The surface covered by this nanobody was a largely helical patch on an AraC-type DNA-binding domain-containing protein from Pseudomonadota, with aromatic side chains set among charged ones. Computation, not experiment, supplied every structure and every effect on binding described here.

The target sequence was: MHMSDRDWVRRPHEPGRFERLEAYFAGYGFAPHRHDTYAIGCTVSGVHRFNYRKCARNSLPGDTFVLHPDELHDGEAGSEAGFRYRAVYIEPALLQGPLGGQPLPFIDDGVSRDPRLQRAIGSLLQCLDRPLEGLEEQDALYDLAQIMAKVARTKGRRRSVDFRAAERARDYIHEFLTQPISLDELERVSDRDRWSLSRDFRALFGTSPYRYLTLRRLDQVRRLLLGGSAPSDAALIAGFVDQSHMSRQFKQAYGLPPGHWLRLIRRP

The starting nanobody was: EVQLVESGGGLVQAGESLRLSCAASGSISSRNIMGWYRQPPGKQREGVAAIILNGFEKYAESVKGRFAISKANAKNTVYLQMNSLRPEDTAVYYCKVVDRGLGYWGQGTQVTVSS

The predicted pose of the binder on its target:
């Protein structure tokens, strides 16, 4: 994967509970990758071409793309003009309150033209120069979760999941993030066998407990890099064995090596 | 509203012991994580010990064998027994409760270990 000198990413000055950004890529944007957030957005100009669930998709101005947590995807320009888009990256945990502990909504095609979804995401992406107010953010998350649940394919099946057990495992992972965590420990804190826990955790939070741990460590790496830490220090502080292992996991999650990502985020 | 009240900090000499306590009030489920963190001077806050459902305990490597965490469930109170204290244990010690995805912190209590 090759990044152009003309590529850029713009983010709000102040951080929120979830990431919002606008980006432009002249050609190939990023290698195939996956992460445990929903990636939801709209194409501002150009043609946003991506591979999602082994199918090529195009997002045109007016389309909403919805990429499910932990699904492999990439991104590239579908024309010589490049593509410009706005997106939010929302952790499943932020949607669980509005969803009431139900399994995450899934939109098969990765692109939707439902005007209700377009309006919901539009309210989150209208202006990236200002933070959303707290109540505004809560209302927007609620509306988004409800519309996603309505747009999602209805199969009439609702698999019983133990949300509280999965939540306890998630809490434990957060509290002991930089220390070794064993499957035995996760079984004990959740009071569930590892197989049932894994199935419920994926249904509720989009990825396996081990993948979730890895991604949360990468969140810390991103914060440390933005704060000026060297990549090797960031890797060790976050709990990775070394920089090489961290860099591989980073690229798998974000489509770019850490150094390239950092340069792209800091461009004016 | 969960409120945490910490006590037991102070100044001690190396090799001595201290016992910290933290009483939690408010609506807390019986399936919570209660624990202790510390922030050494000029350093980042770090986990020390935690106690989880069924008396499952987890310790930082630097304190294993010297510190013991315990909980009085009827009082929603967690204790940290700190034995064989060393100057590097000097820090502000914070109680934390994690319950149903929310974390609550105490005000912190100073522990100073002189050589």
């Amino acid at each position: 994967m090759h990044m152009s000198d003309r590529d850029w990413v713009r983010r709000p000055h102040e951080p929120g509970r979830f990431e919002r950004l606008e980006a432009y890529f002249a050609g190939y944007g990023f290698a195939p990758h996956r992460h445990d957030t929903y990636a939801i957005g709209c194409t501002v100009s150009g043609v946003h071409r991506f591979n999602y669930r082994k199918c090529a998709r195009n997002s045109l101005p007016g389309d909403t793309f919805v990429l499910h947590p932990d699904e492999l995807h990439d991104g590239e320009a579908g024309s010589e003009a490049g593509f410009r888009y706005r997106a939010v990256y929302i952790e499943p945990a932020l949607l669980q309150g509005p969803l009431g502990g139900q399994p995450l909504p899934f939109i098969d095609d990765g692109v939707s033209r439902d005007p209700r979804l377009q309006r919901a995401i539009g309210s989150l992406l209208q202006c990236l120069d200002r933070p959303l107010e707290g109540l505004e953010e809560q209302d927007a998350l609620y509306d988004l979760a409800q519309i996603m649940a309505k747009v999602a394919r209805t199969k009439g099946r609702r698999r019983s999941v133990d949300f509280r057990a999965a939540e306890r495992a998630r809490d434990y992972i957060h509290e002991f993030l930089t220390q070794p965590i064993s499957l035995d420990e996760l079984e004990r804190v959740s009071d569930r066998d590892r197989w049932s826990l894994s199935r419920d955790f994926r249904a509720l939070f989009g990825t396996s407990p081990y993948r979730y741990l890895t991604l949360r460590r990468l969140d810390q790496v991103r914060r440390l890099l933005l704060g000026g830490s060297a990549p090797s220090d960031a890797a060790l502080i976050a709990g990775f064995v070394d920089q090489s292992h961290m860099s591989r996991q980073f690229k798998q999650a974000y489509g770019l090596p850490p150094g390239h990502w950092l340069r792209l985020i800091r461009r004016p | 509203e969960v409120q945490l009240v910490e006590s037991g900090g102070g100044l001690v000499q190396a090799g001595e012991s201290l016992r910290l306590s933290c009483a939690a009030s408010g609506s807390i489920s019986s399936r919570n994580i209660m624990g202790w963190y510390r922030q050494p001077p000029g350093k980042q806050r770090e986990g020390v010990a935690a106690i989880i459902l069924n008396g499952f305990e987890k310790y930082a490597e630097s304190v294993k064998g010297r510190f013991a965490i315990s909980k009085a469930n009827a009082k929603n109170t967690v204790y940290l027994q700190m034995n064989s204290l060393r100057p590097e244990d000097t820090a502000v010690y914070y109680c934390k409760v994690v319950d149903r995805g929310l974390g609550y912190w105490g005000q912190g209590t100073q522990v100073t270990v002189s050589s």

Numbering ran sequentially along each chain, without an antibody scheme. Nanobody residues numbered 115 or below, and all the target residues discussed numbered above 160. At the centre of the patch lay Tyr172, Phe176 and Val189, bordered by the acidic Asp171, Glu175 and Glu185 and the basic Arg164, Arg168 and Arg188. Each mutant was compared with the parent sequence, meaning the best design up to that point.

The predicted effect of p.Phe56Asn + p.Lys58Leu, both in CDR2, was a large reduction in binding. Phe56 had rested against Tyr172, Glu185, Arg188 and Val189, while Lys58 formed a salt bridge with Glu185 and a hydrogen bond to the Pro180 backbone. The mutant could not be placed reliably. Losing the ring, the charge or both may have been responsible.

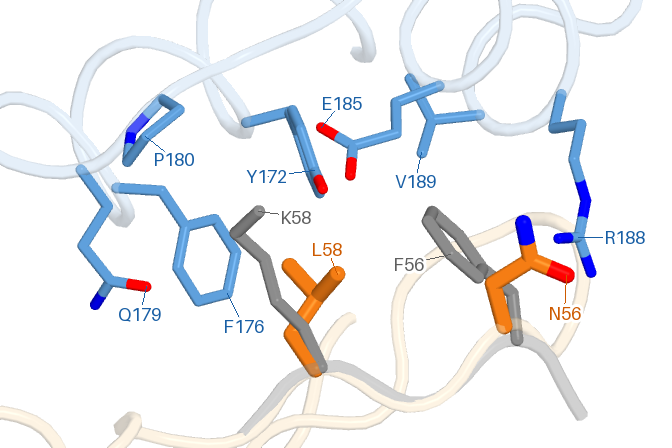
The edits p.Phe56Asn + p.Lys58Leu are overlaid on the parent pose near Tyr172, Glu185 and Val189, with old side chains gray, new ones orange and target residues blue. These views use one predicted model apiece and draw its polar contacts as dashes; some don't hold up in repeat predictions, and the text doesn't count them.

As a result of p.Arg31Tyr + p.Ile33Leu + p.Ile52Leu + p.Lys58Arg, much predicted affinity was lost. Arg31 in CDR1 had paired with Asp191, and both isoleucines had touched Tyr172. Leucine branches differently and might have fitted less well, but with four edits and no dependable pose, the cause remained open.

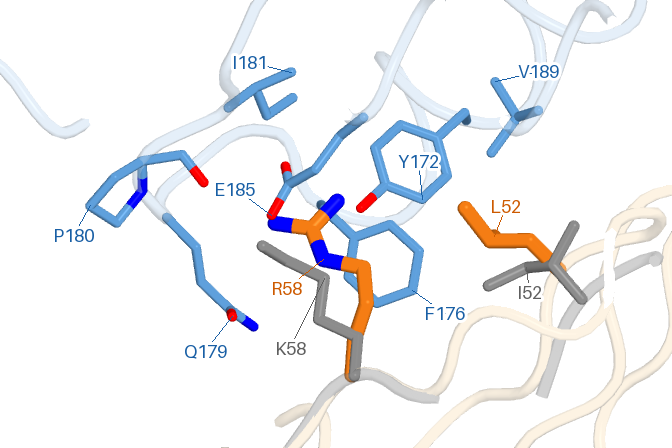
The edits p.Ile52Leu + p.Lys58Arg are overlaid on the parent pose beside Tyr172, Phe176, Glu185 and Val189.

Next came p.Ile52Glu + p.Asp99Asn, which greatly worsened modelled binding. Ile52 had lain against Tyr172 and Val189, whereas Asp99 in CDR3 only grazed Asp171. The mutant's position was uncertain, although a carboxylate on that hydrophobic spot seemed the likelier culprit.

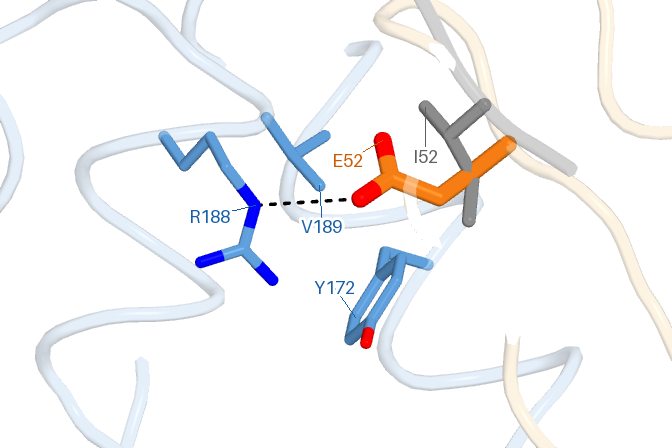
The edit p.Ile52Glu is shown with Tyr172, Arg188 and Val189.

When the binder carried p.Ile33His + p.Lys58Ile + p.Lys96Ile + p.Asp99Lys, its computed affinity fell steeply. The edits removed two salt bridges, from Lys58 to Glu185 and from CDR3's Lys96 to Glu175, and put a polar ring where Ile33 had met Tyr172. No clear arrangement emerged to separate these effects.

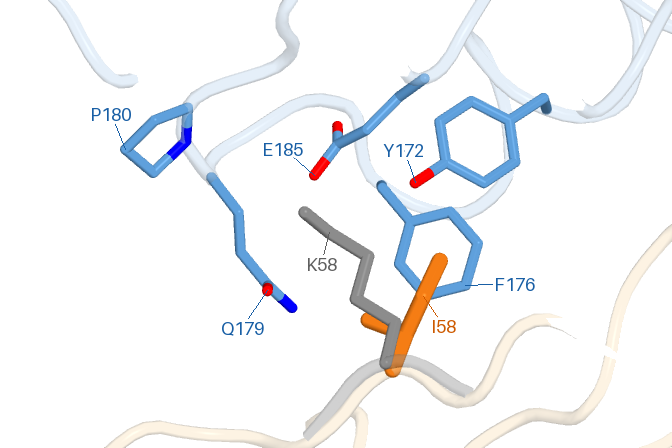
The edit p.Lys58Ile is overlaid on the parent pose near Phe176, Pro180 and Glu185.

What p.Arg31His + p.Ile52Phe + p.Phe56Leu + p.Gly101Asp produced was far weaker predicted binding, with no trustworthy pose. The backbone of Gly101 had hydrogen-bonded to Asp171, so an aspartate there may have been repelled. Reshaping both CDR2 contacts with Tyr172 and Val189 could also have contributed.

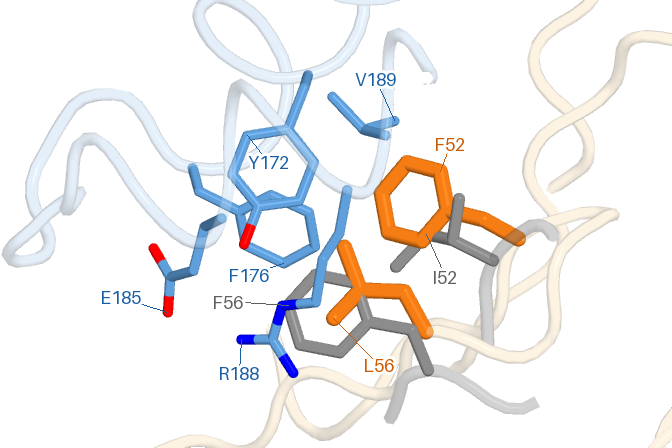
The edits p.Ile52Phe + p.Phe56Leu are shown with Tyr172, Arg188 and Val189.

Judged against the parent sequence, p.Arg100Ser conferred diminished binding in the model. This CDR3 arginine had leaned on the target's Arg164. Serine removed both its reach and its charge, but the mutant's placement was too doubtful to explain the loss.

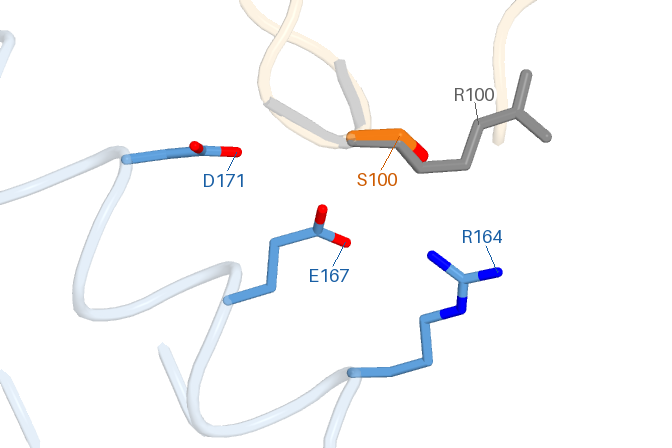
The edit p.Arg100Ser is shown with Arg164, Glu167 and Asp171.

The computed effect of p.Lys58Thr + p.Val98Leu + p.Arg100Val + p.Gly101Ala was a large reduction in binding. Threonine could not replace the salt bridge to Glu185, and the other edits altered the CDR3 stretch that had met Arg164, Asp171 and Glu175. Again, the complex could not be modelled convincingly.

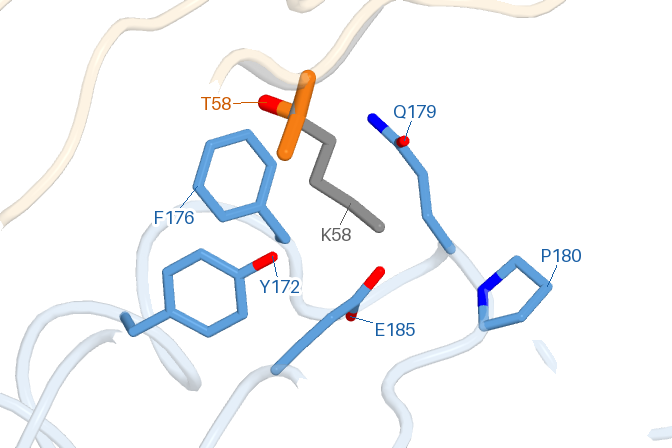
The edit p.Lys58Thr is overlaid on the parent pose near Phe176, Gln179 and Glu185.

With p.Ile52Met, predicted affinity was neither gained nor lost. The flexible, nonpolar methionine kept the contacts with Tyr172 and Val189 and also reached Phe176. In CDR1, Asn32 picked up Arg168 and Asp171, while Arg31 let go of Arg168 and Asp191. These shifts may have cancelled out, and the starting design remained the parent sequence.

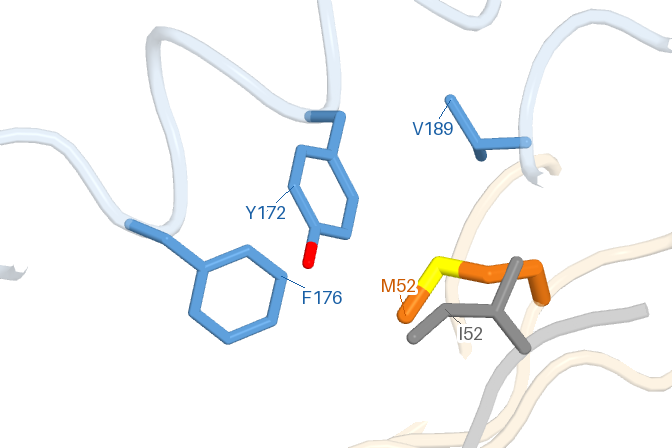
The edit p.Ile52Met is shown with Tyr172, Phe176 and Val189.

Then came p.Lys96Arg + p.Arg100Ser, which improved modelled binding and became the parent sequence. Arg96 preserved the salt bridge to Glu175, and Ser100 exchanged the old Arg164 contact for a backbone hydrogen bond to Asp171. Elsewhere, Ile33 reached Phe176, and Lys58 hydrogen-bonded to Tyr172 instead of Pro180. Since the serine alone had been unfavorable, its value apparently depended on Arg96, which was never tested by itself.

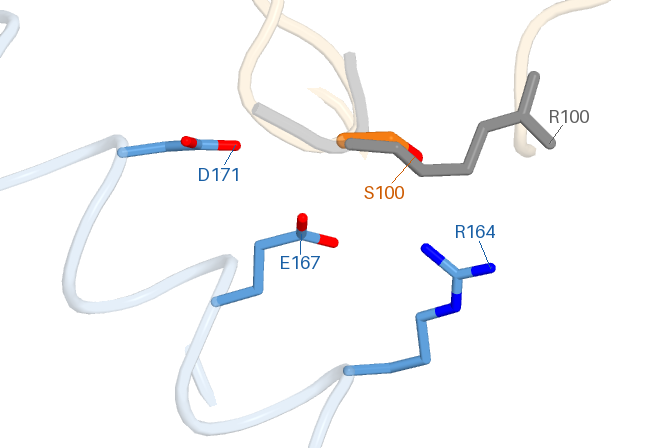
The edit p.Arg100Ser is shown with Arg164, Glu167 and Asp171.

Once the binder carried p.Ile33Lys + p.Leu53Ile + p.Arg96Lys + p.Ser100Arg, its expected affinity dropped sharply. This mutant undid the preceding pair of edits, altered a marginal CDR2 contact and put a charge where Ile33 had nestled against Tyr172, Glu175 and Phe176. Any of these might have mattered, as no reliable pose was found.

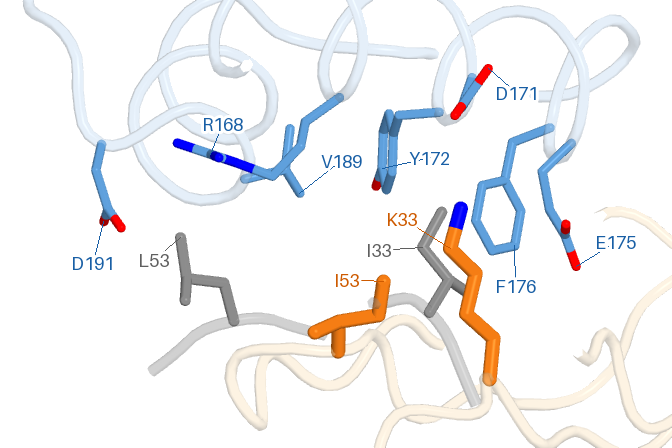
The edits p.Ile33Lys + p.Leu53Ile are shown with Arg168, Tyr172, Glu175 and Phe176.

What p.Gly101Val produced was weaker predicted binding. Glycine's backbone hydrogen bond to Asp171 disappeared, and valine merely brushed Arg170 and Asp171. The neighboring Val98 also lost touch with Asp171, suggesting that a branched side chain hindered the loop's close approach.

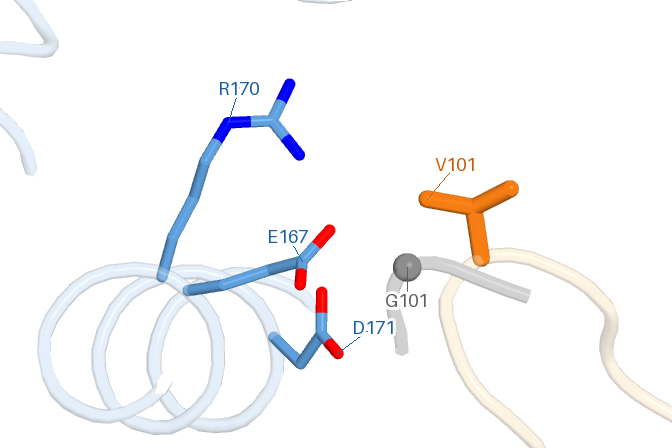
The edit p.Gly101Val is shown with Glu167, Arg170 and Asp171.

Relative to the parent sequence, p.Leu53Tyr + p.Phe56Tyr conferred essentially no change in computed binding. Where leucine had only skimmed the surface, Tyr53 hydrogen-bonded to Arg168 and the Val189 backbone. Tyr56, however, gave up phenylalanine's contacts with Tyr172 and Val189. New polar bonds may have been offset by lost hydrophobic contact, and neither edit was kept.

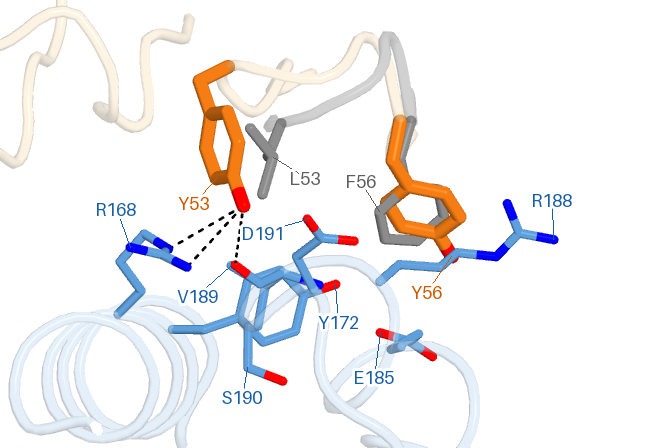
The edits p.Leu53Tyr + p.Phe56Tyr are shown with Arg168, Tyr172, Arg188 and Val189.

The predicted effect of p.Ile33Val was a large reduction in binding. Valine is just one carbon smaller than the isoleucine that had touched Tyr172, Glu175 and Phe176, yet the mutant could no longer be positioned with confidence. This single edit suggested that the site needed to be filled precisely.

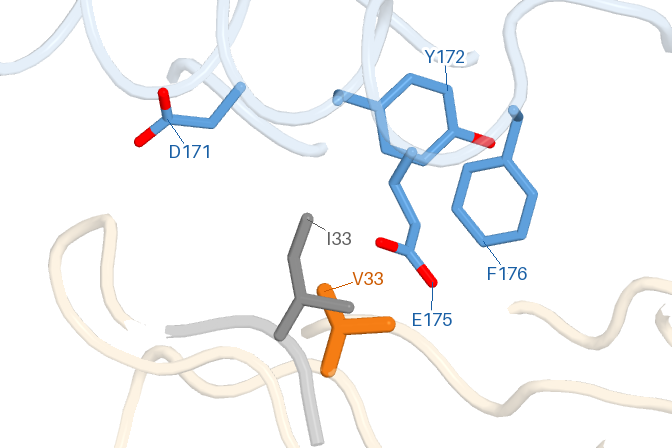
The edit p.Ile33Val is shown with Asp171, Tyr172, Glu175 and Phe176.

As a result of p.Leu53Ser, predicted affinity was gained, and this mutant became the parent sequence. Leucine had loosely met Arg168, Arg188, Val189 and Asp191, and serine only grazed Arg168. The benefit may have been indirect: the binder's Arg31 left Asp191 and the like-charged Arg168 to form salt bridges with Glu167 and Asp171.

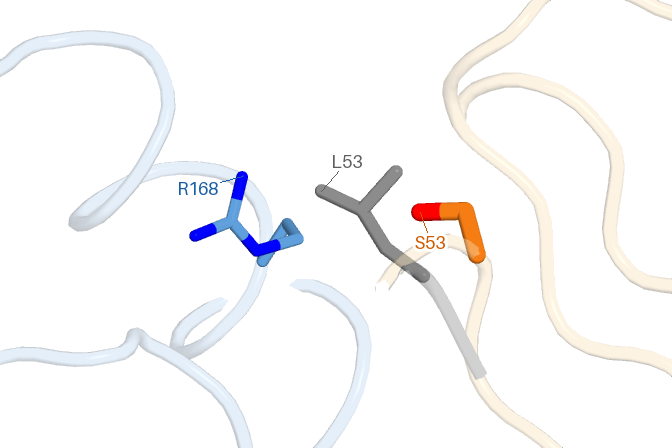
The edit p.Leu53Ser is shown beside Arg168, with the old binder overlaid on the new pose.

The mutant p.Arg31Tyr + p.Ile52Thr + p.Ser53Phe + p.Lys58Arg improved modelled binding, and all four edits were carried forward. Tyr31 gave up the salt bridges and made no lasting contact, but Asn32 now hydrogen-bonded to Asp171 and the Arg168 backbone. Thr52 retained Val189 while losing Tyr172, and Phe53 lay against Arg168. Arg58 kept the Glu185 salt bridge and the Phe176 contact, and hydrogen-bonded to Tyr172 and Gln179, as suits a guanidinium group with several donors. No edit could be credited alone, and both Tyr31 and Arg58 had appeared in an earlier, unfavorable combination.

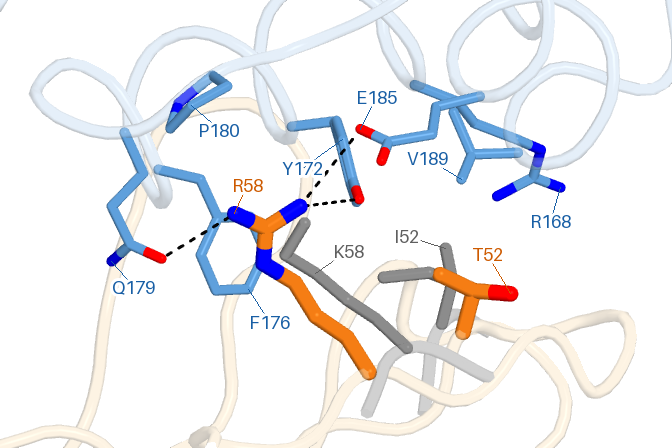
The edits p.Ile52Thr + p.Lys58Arg are shown with Tyr172, Gln179, Glu185 and Val189.

When the binder carried p.Asn32Leu, its computed affinity fell. Leucine still touched Arg168 and Asp171 but could not make the asparagine's hydrogen bonds, and Phe56 slipped away from Tyr172 and Val189. The amide therefore seemed to help seat the binder in a way that similar bulk could not.

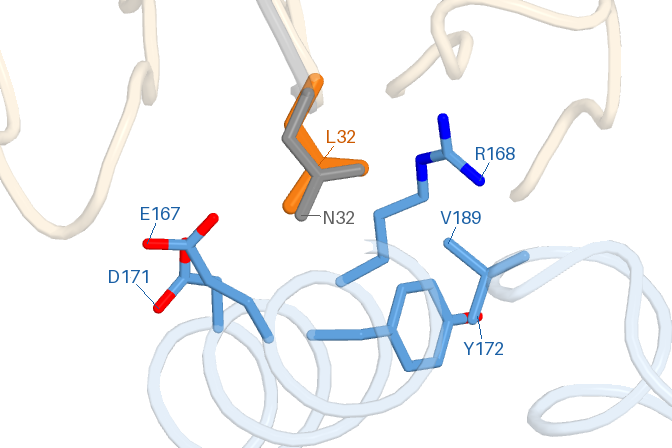
The edit p.Asn32Leu is shown with Arg168, Asp171 and Tyr172.

What p.Asn32Leu + p.Phe53Met produced was far weaker predicted binding. Both original residues had contacted Arg168, yet neither replacement held on to the target, and Ser100 lost its backbone hydrogen bond to Asp171. The drop exceeded that for Leu32 alone, suggesting that the ring at position 53 helped, at least once Asn32 was gone.

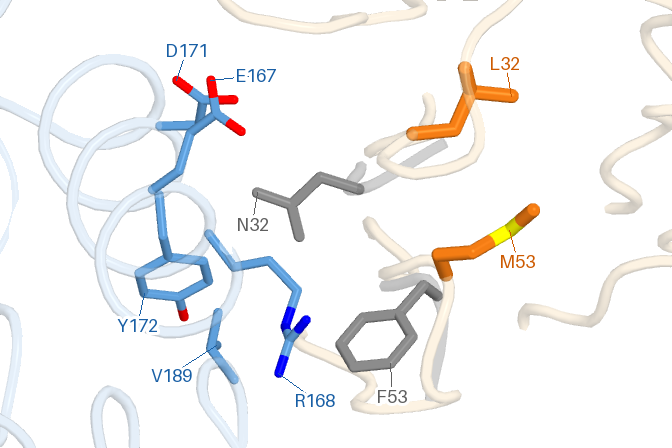
The edits p.Asn32Leu + p.Phe53Met are shown with Arg168, Asp171 and Val189.

The best design overall differed from the start by p.Arg31Tyr + p.Ile52Thr + p.Leu53Phe + p.Lys58Arg + p.Lys96Arg + p.Arg100Ser. It was predicted to bind far better, with a confidently modelled interface.

Its sequence was: EVQLVESGGGLVQAGESLRLSCAASGSISSYNIMGWYRQPPGKQREGVAAITFNGFERYAESVKGRFAISKANAKNTVYLQMNSLRPEDTAVYYCRVVDSGLGYWGQGTQVTVSS

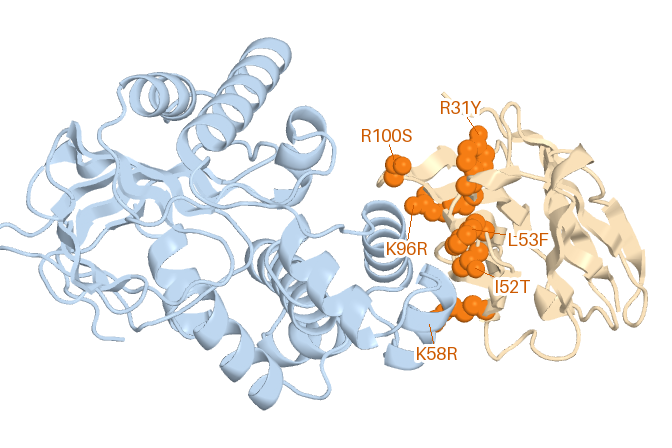
The final complex is shown with the target pale blue, the binder pale orange and the side chains that differ from the start as orange spheres.

Taken together, the predictions favored a hydrophobic centre held by polar contacts. Over the target's Tyr172 and Val189, they favored isoleucine at binder position 33 and phenylalanine at 56, while position 52 accommodated isoleucine, methionine or, alongside other edits, threonine. The acidic rim was matched by positive side chains: Arg58 for Glu185 and Arg96 for Glu175, which also accepted a hydrogen bond from the framework's Tyr37. Asp171 was held by the amide of Asn32 and the backbones of Ser100 and Gly101, and Asp99 paired with Arg164. Position 53, beside Arg168, depended on context, with serine and phenylalanine each appearing in an improved design.

The clearest things to avoid, in these predictions, were shortening Ile33, making position 32 hydrophobic and placing a branched side chain at 101. Adding charge to the hydrophobic centre or removing it from positions 58 and 96 also looked unfavorable, although that evidence came only from combined edits.